Nanobody mutations against the bacterial regulator MtaR

The starting design is a nanobody modelled against MtaR, a LysR-family regulator of methionine biosynthesis and transport. Every structure and binding effect here is a prediction, since none of these binders has been made or tested.

Target sequence: MTLQQLKYAIEVANRGSMNEAAKRLFISQPSLSNAMKDLEEELRITIFERTNKGISLSKEGAEFLAYARQVVEQAELLEARYLNAKPSPQHFSVSTQTMRSR

Starting design: QVQLVESGGGSVQAGGSLRLSCVASGDTSRISAMGWFRQAPGKEREGVAALWVSDGKTYYADSVKGRFTVSLDNAKNTVYLQMNSLKPEDTALYYCAAQVGRLLLVVGESYMNYWGQGTQVTVSA

Predicted structure:
Amino acid sequence: MTLQQLKYAIEVANRGSMNEAAKRLFISQPSLSNAMKDLEEELRITIFERTNKGISLSKEGAEFLAYARQVVEQAELLEARYLNAKPSPQHFSVSTQTMRSR
Amino acid sequence: QVQLVESGGGSVQAGGSLRLSCVASGDTSRISAMGWFRQAPGKEREGVAALWVSDGKTYYADSVKGRFTVSLDNAKNTVYLQMNSLKPEDTALYYCAAQVGRLLLVVGESYMNYWGQGTQVTVSA
């Protein structure tokens, strides 16, 4: 399980579409799909369910992503603190589950 | 700490060409990737092209592949977007963006640290 896989999973969940997420991550849709398959296989859960309108989260997927968002938030704070990187406005301003409860 | 200034936008007829420039200034030594995004009225912003500084790897959205070329002039800290065979659906406000840091775990809209103000591209039928 990698931080890259977590960031990819969060983007897929936010967009509800593998294709729309790939457009924002600068990768091909097949590469993103394979990365999500590898993550699901390692965890032995289904995160994303196909529907007629795109992708939705399974119950286990929603629980997993709640943890994944917290992990990514902490990793971004470390980068901001120690690597002189400015936090992404989108992630820093909206993603902290521990600060906003839920 | 990093400023990005786009130029080269304008109006052109379908089939025409434009070249966008983005000059980075300030503390540019930590820039690891640069990208072009666009936003049409009433649509979400989308990635158009990106370039990884370390190895020159590039990415293009499917809608522009074969028509657009991203390139970097390291000596001038400038990234270019050459846009050929322009179509009306290419009409948008085009943004340059830069990501800093050495990890390069994910490059994308959500991870861009610095943004330009944008330059308008208008393609008439």

Residues are numbered sequentially along each chain, without an antibody numbering scheme. The binder's CDR3 loop supplies much of the interface. Its Leu103 lies against target Glu79 and Leu83, Leu105 reaches Leu3 and Gln4, and Val106 rests on Gln4, Lys7 and Tyr8, all in target helices. Binder Tyr111 meets Lys7 and His91, while Ser110 and Asn113 add hydrogen bonds. Binder Phe37, Ala50, Tyr59 and Val107 gather around Phe26 in a target loop. Binder Glu44 and Glu109 form salt bridges with target arginines, and Arg30 in CDR1 reaches Leu83 and Asn84. Each step mutates the running best and is compared with it.

1. What does p.Tyr114Gln do at the end of CDR3? Predicted affinity increases, and this becomes the running best. Neither the aromatic ring nor the smaller amide holds a steady contact with the target. Binder Trp52 newly meets target Phe26, but the contacts at position 114 do not explain the gain.

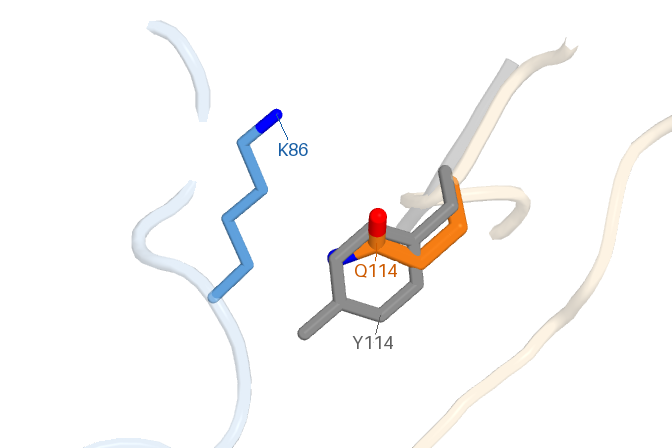
The p.Tyr114Gln site with target Lys86, showing the old side chain in gray, the new one in orange and the target in blue. These views use one predicted model apiece and draw its polar contacts as dashes; the text counts only contacts that most of the models share.

2. How does p.Leu103Met, in CDR3, fare? It is expected to be a weaker binder and is set aside. Binder Leu103 touches target Glu79 and Leu83 and hydrogen-bonds to Glu79 through its backbone, whereas methionine keeps only the packing against Glu79. Binder Trp52 also leaves Phe26, though Arg30 gains contact with Asn84. Branched leucine may fit this helix surface better than a flexible, unbranched chain.

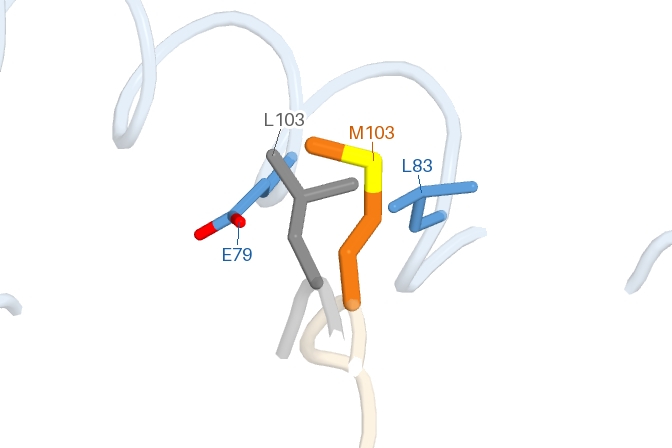
The p.Leu103Met site with target Glu79 and Leu83, the old binder overlaid on the new pose.

3. What follows from enlarging a CDR3 aromatic with p.Tyr111Trp? Predicted affinity decreases, so tyrosine stays. Binder Tyr111 lies against target Lys7, but the tryptophan variant cannot be placed reliably, leaving its contacts unknown. The larger ring may be hard to accommodate in this version of the loop.

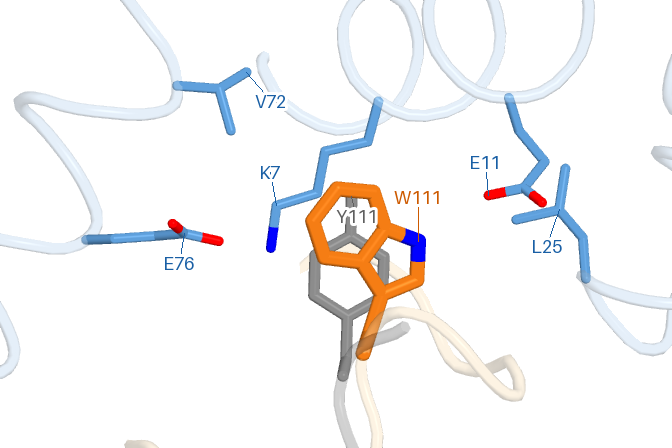
The p.Tyr111Trp site with target Lys7, Glu11 and Val72.

4. What happens when CDR3 takes p.Leu103Asn/p.Val107Ile/p.Tyr111Asp? The variant is expected to be a weaker binder and is dropped. The original residues contact target Glu79 and Leu83, Phe26, and Lys7, respectively, and the variant's position is uncertain. Small polar groups at 103 and 111 plausibly sacrifice nonpolar packing, although no single mutation can be blamed.

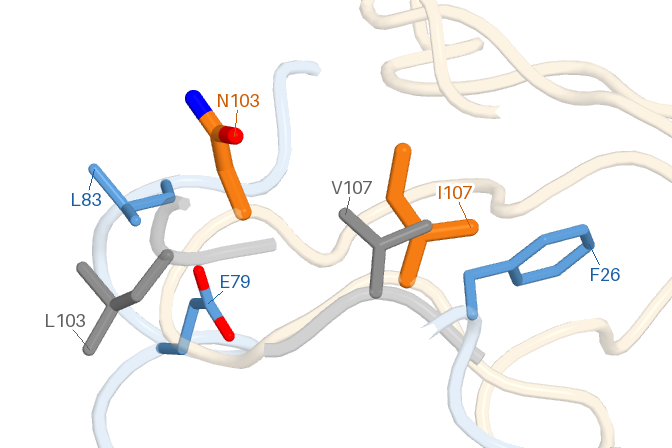
The p.Leu103Asn/p.Val107Ile sites with target Phe26, Glu79 and Leu83.

5. How does the CDR3 combination p.Val100Thr/p.Leu103Lys/p.Leu105Ile compare? Predicted affinity decreases, and the running best stands. Binder Val100 has no steady target contact, but Leu103 covers Glu79 and Leu83, and Leu105 engages Leu3 and Gln4. Lysine could in principle pair with Glu79, yet no dependable arrangement emerges. Disturbing both leucines may be the cost.

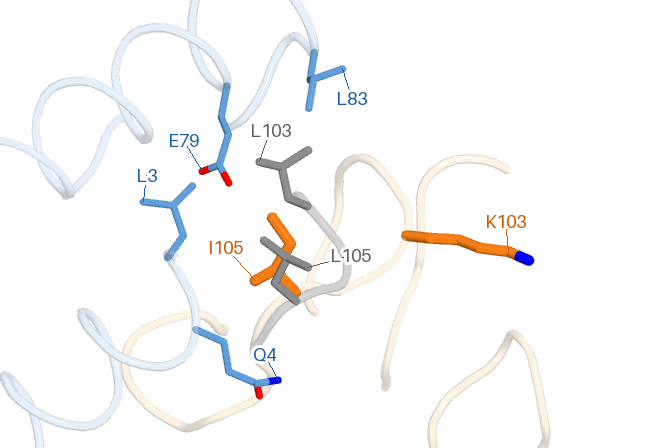
The p.Leu105Ile/p.Leu103Lys sites with target Leu3, Gln4, Glu79 and Leu83, the variant overlaid on the earlier pose.

6. What does a small polar residue in CDR3, p.Leu104Ser, bring? Predicted affinity is about the same, and the mutation is not kept. Binder Leu104 has no steady target contact, while the serine hydrogen-bonds to Lys7. The backbone of binder Arg102 also gains a hydrogen bond to Glu79. These bonds may only repay the cost of taking polar groups out of water.

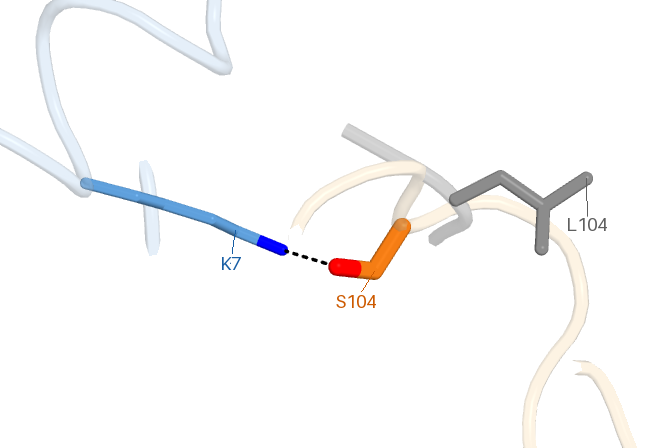
The p.Leu104Ser site with target Lys7, the old binder overlaid on the new pose.

7. What comes of p.Ala50Tyr/p.Leu105His/p.Val106Leu, spanning CDR2 and CDR3? This is expected to be a much weaker binder and is discarded. Binder Ala50 touches target Phe26, while Leu105 and Val106 lie along the helix carrying Leu3, Gln4, Lys7 and Tyr8. The variant has no trustworthy placement. Extra bulk at 50 and 106 could crowd both patches, but the mutations' effects cannot be separated.

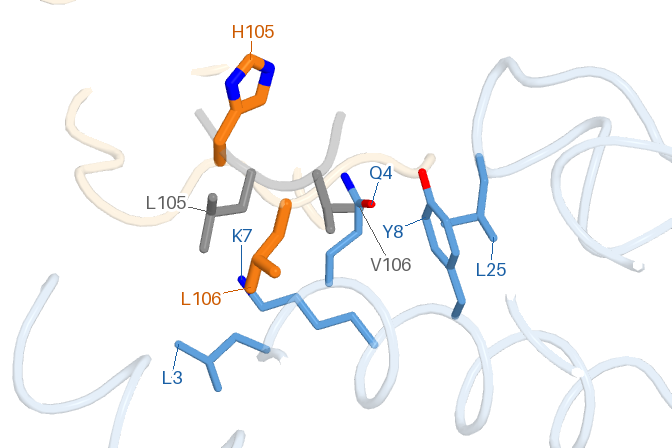
The p.Val106Leu/p.Leu105His sites with target Leu3, Gln4, Lys7 and Tyr8, the variant overlaid on the earlier pose.

8. What is the effect of p.Val106Tyr alone? Predicted affinity decreases sharply, so valine stays. Binder Val106 nestles among target Gln4, Lys7 and Tyr8, and with tyrosine the model cannot settle on a binding position. The space probably suits a compact side chain, a reading consistent with the leucine in step 7.

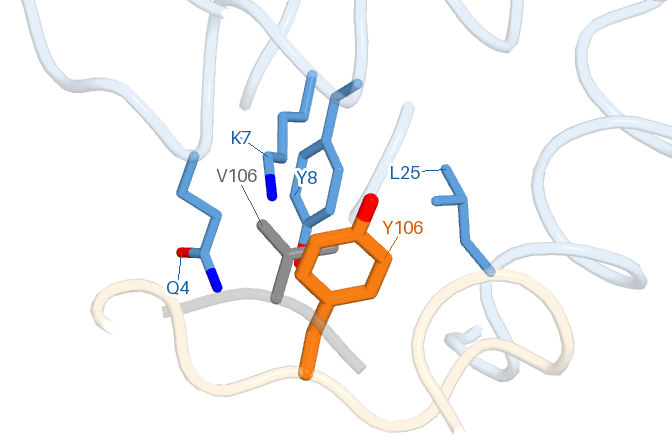
The p.Val106Tyr site with target Gln4, Lys7 and Tyr8.

9. How does the binder respond to p.Ser54Gly/p.Gln99Glu/p.Arg102Ile, in CDR2 and CDR3? It is expected to be a far weaker binder, and none of these is kept. Of the original residues, only Arg102 holds the target steadily, through a salt bridge to Glu79. The variant's contacts are unresolved. Removing a positive charge and adding a negative one may suit this acidic helix poorly, though neither change is isolated.

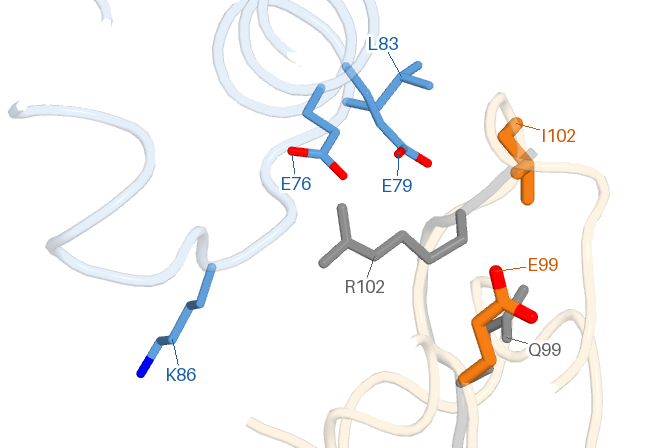
The p.Arg102Ile/p.Gln99Glu sites with target Glu76, Glu79, Leu83 and Lys86.

10. Where does p.Tyr59Leu, in CDR2, lead? Predicted affinity decreases greatly, and the variant is set aside. Binder Tyr59 rests against target Phe26, whereas the leucine variant cannot be positioned with confidence. Leucine is nonpolar too, so the tyrosine's reach and flat ring may be what matters.

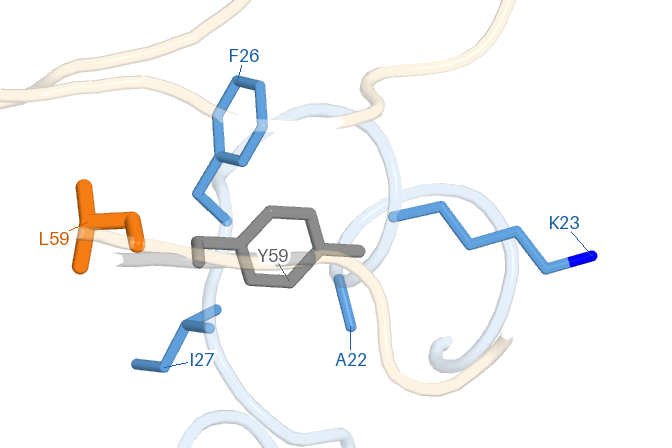
The p.Tyr59Leu site with target Lys23, Phe26 and Ile27.

11. What do p.Ala50Asn/p.Gly101Asp/p.Tyr111Asn do together in CDR2 and CDR3? The result is expected to be a much weaker binder and is not carried forward. Binder Ala50 and Tyr111 contact target Phe26 and Lys7, respectively, while Gly101 grazes Glu79 and Leu83. No reliable complex emerges. Polar replacements could spoil the packing, and aspartate could repel Glu79, but their shares are unknown.

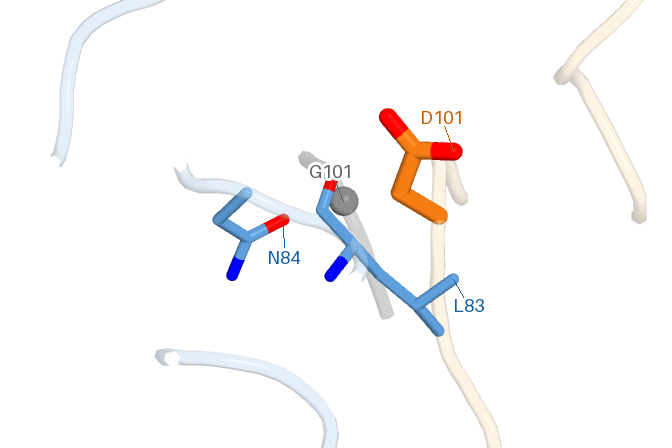
The p.Gly101Asp site with target Leu83 and Asn84.

12. How does p.Tyr59Pro play out in CDR2? There is a large decrease in predicted affinity, so tyrosine remains. The aromatic ring that meets target Phe26 is gone, and the binder's placement becomes uncertain. Proline may also distort the backbone, but loss of the ring would account for both this result and the leucine one.

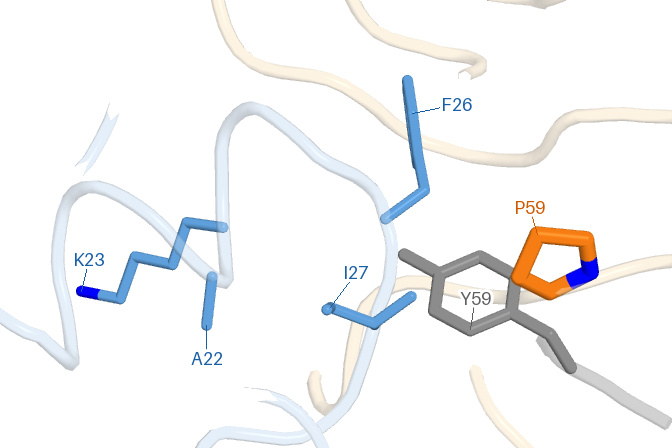
The p.Tyr59Pro site with target Lys23, Phe26 and Ile27.

13. What happens when p.Asn113Gly removes a CDR3 side chain? A weaker binder is expected, and asparagine stays. Binder Asn113 reaches the target's Lys86 backbone in the starting design but has no steady contact in the running best, so the contacts offer little explanation. The variant's pose is unreliable, and glycine may loosen the loop.

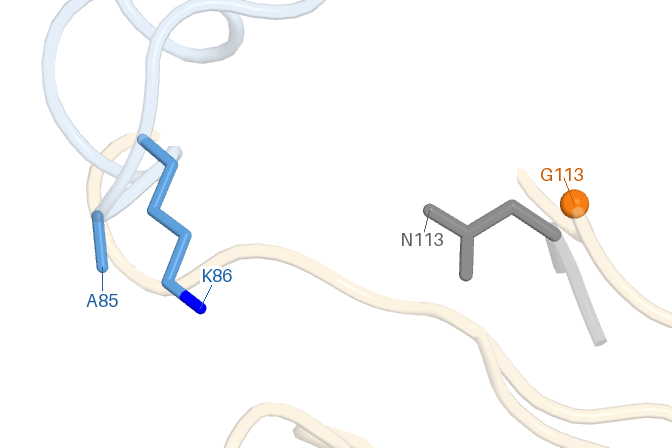
The p.Asn113Gly site with target Ala85 and Lys86.

14. What results from p.Gln99Ile/p.Leu104Ser/p.Gln114Tyr in CDR3? This is expected to be a much stronger binder and becomes the running best, undoing step 1. None of the replaced residues holds the target steadily, and neither does Ile99. Ser104, however, touches target Leu3 and hydrogen-bonds to Lys7 through backbone atoms, while Tyr114 lies against Lys86 and bonds to its backbone. Binder Asn113 also bonds to that backbone and Arg102 presses against Glu79, although Arg30 loses its bond to Leu83 and Trp52 leaves Phe26. Serine alone made little difference, and Tyr114 earlier ranked below glutamine, so the gain may depend on the combination or on Ile99 shaping the loop.

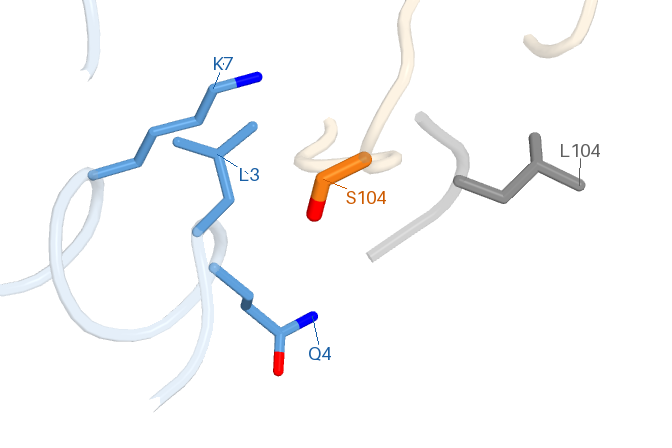
The p.Leu104Ser site with target Leu3, Gln4 and Lys7, the old binder overlaid on the new pose.

15. How does p.Asn113His affect this CDR3? Predicted affinity decreases, and the mutation is dropped. Binder Asn113 touches target Lys86 and hydrogen-bonds to its backbone, whereas histidine meets Ala85 and the binder shifts. Its Tyr59 gains Ile27 and its Leu103 gains Leu3 and Ala75, but Arg102 loses its salt bridges to Glu76 and Glu79. The new packing apparently cannot replace those polar links.

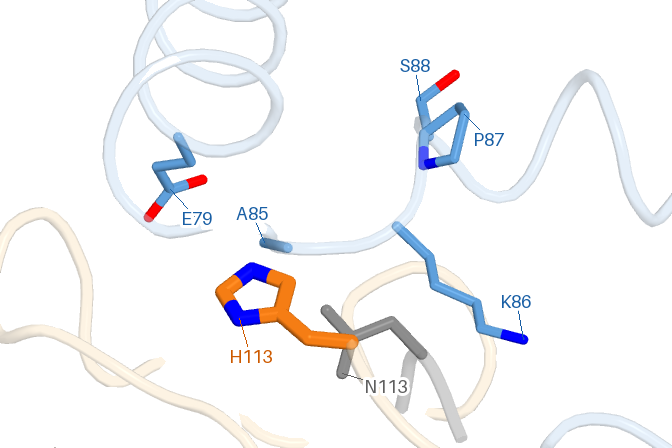
The p.Asn113His site with target Glu79, Ala85 and Lys86.

16. What is the outcome of p.Val100Trp/p.Leu105Trp/p.Tyr111Arg in CDR3? A far weaker binder is expected, leaving the running best unchanged. Binder Val100 and Leu105 only brush target Ala85 and Gln4, respectively, while Tyr111 contacts Lys7 and His91 and bonds to the Lys7 backbone. The variant finds no convincing position. The tryptophans may crowd the loop, or arginine may be repelled by Lys7.

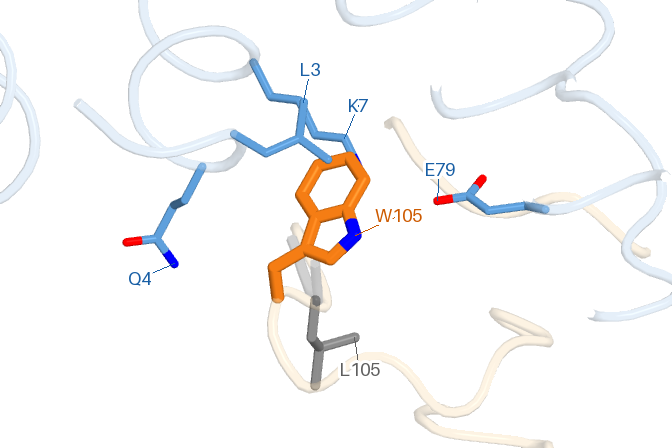
The p.Leu105Trp site with target Leu3, Gln4 and Lys7, the variant overlaid on the earlier pose.

17. What does CDR3 make of p.Arg102Pro/p.Leu105Ile/p.Tyr111Asp? Predicted affinity decreases steeply, and the variant is discarded. Proline cannot form Arg102's salt bridges to target Glu76 and Glu79, and aspartate lacks the ring that meets Lys7 and His91. Binder Leu105 has only a slight hold on Gln4 to lose. With the new pose uncertain, the first two losses are plausible but unproven causes.

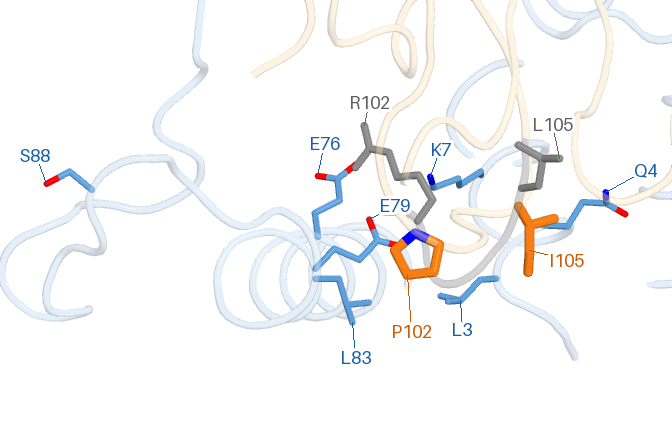
The p.Arg102Pro/p.Leu105Ile sites with target Gln4, Glu76 and Glu79.

18. How does p.Tyr111Trp fare in the present running best? Predicted affinity increases, and the mutation is kept. Tryptophan gives up the tyrosine's contact with target His91 and its bond to the Lys7 backbone. It still lies against Lys7, reaches nonpolar Ile10 and Val72, and hydrogen-bonds to Glu11, which suits a broad ring bearing an NH donor. Binder Arg102 adds packing with Glu76 and a bond to the Lys86 backbone, and Ser110 bonds to Arg15. The same mutation lowered predicted affinity in step 3, so the changes from step 14 probably help seat the larger ring.

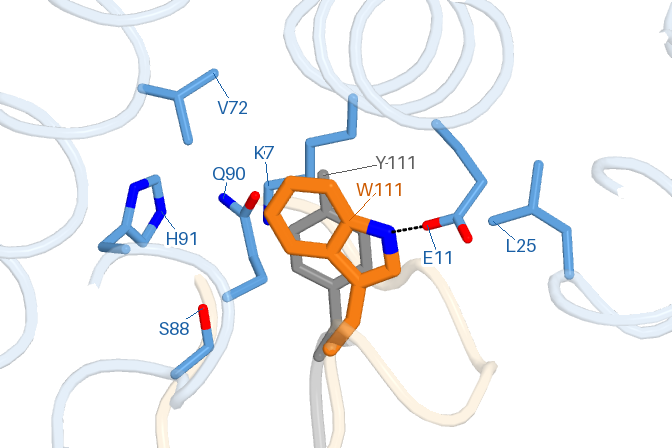
The p.Tyr111Trp site with target Lys7, Glu11, Val72 and His91.

19. What happens with p.Gly101Thr/p.Leu103Phe/p.Leu105Pro in CDR3? The variant is expected to be a much weaker binder and is not kept. Binder Phe103 adds target Leu78 to the leucine's Glu79 and Leu83 contacts but loses the backbone bond to Glu79. Thr101 grazes only Glu79, where glycine also skimmed Leu83 and Ala85, and Pro105 loses the light touch on Gln4. Binder Arg30 bonds to the Leu83 backbone and Val100 meets Ala85, but the links from Arg102 to Lys86, Glu109 to Arg24 and Ser110 to Arg15 disappear. Together, the mutations may distort the loop.

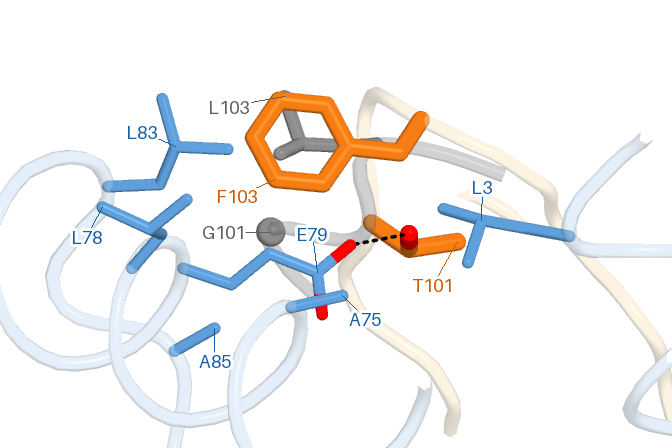
The p.Leu103Phe/p.Gly101Thr sites with target Leu78, Glu79, Leu83 and Ala85.

The overall best is the design from step 18, which differs from the start by p.Gln99Ile/p.Leu104Ser/p.Tyr111Trp. It is expected to be a much stronger binder than the starting design, and its interface is modelled with confidence.

Final design: QVQLVESGGGSVQAGGSLRLSCVASGDTSRISAMGWFRQAPGKEREGVAALWVSDGKTYYADSVKGRFTVSLDNAKNTVYLQMNSLKPEDTALYYCAAIVGRLSLVVGESWMNYWGQGTQVTVSA

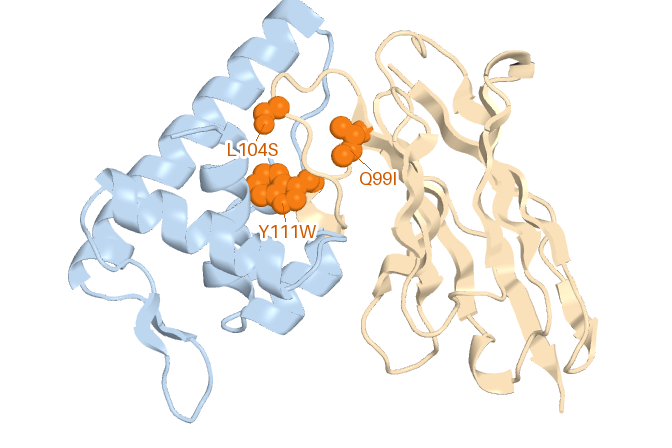
The whole final complex, with the target pale blue, the binder pale orange and side chains that differ from the start as orange spheres.

What, then, does this target want from a binder? Around target Phe26, the predictions favor a nonpolar cluster of binder Phe37, Ala50, Tyr59 and Val107, with an aromatic ring at 59. Along the target's first helix, they favor compact Val106 and, given Ile99, Ser104 and Tyr114, a tryptophan at 111 that spans Lys7, Ile10 and Val72 and bonds to Glu11. On the helix bearing Glu76, Glu79 and Leu83, they favor positive Arg102 beside branched, nonpolar Leu103, even though that arginine also lies near the like-charged Lys7. Binder Asn113 and Tyr114 hold target Lys86, Ser110 bonds to Glu11 and Arg15, and acidic Glu44 and Glu109 pair with Arg24.

The predictions disfavor bulk at 106, leucine or proline at 59, methionine at 103, and glycine or histidine at 113. Removing Arg102, enlarging Ala50, replacing Leu105 or putting a nonaromatic residue at 111 also looks unfavorable, though these appear only in combinations. Above all, the predictions favor judging CDR3 as a whole, because the same side chain can help in one version of the loop and hurt in another.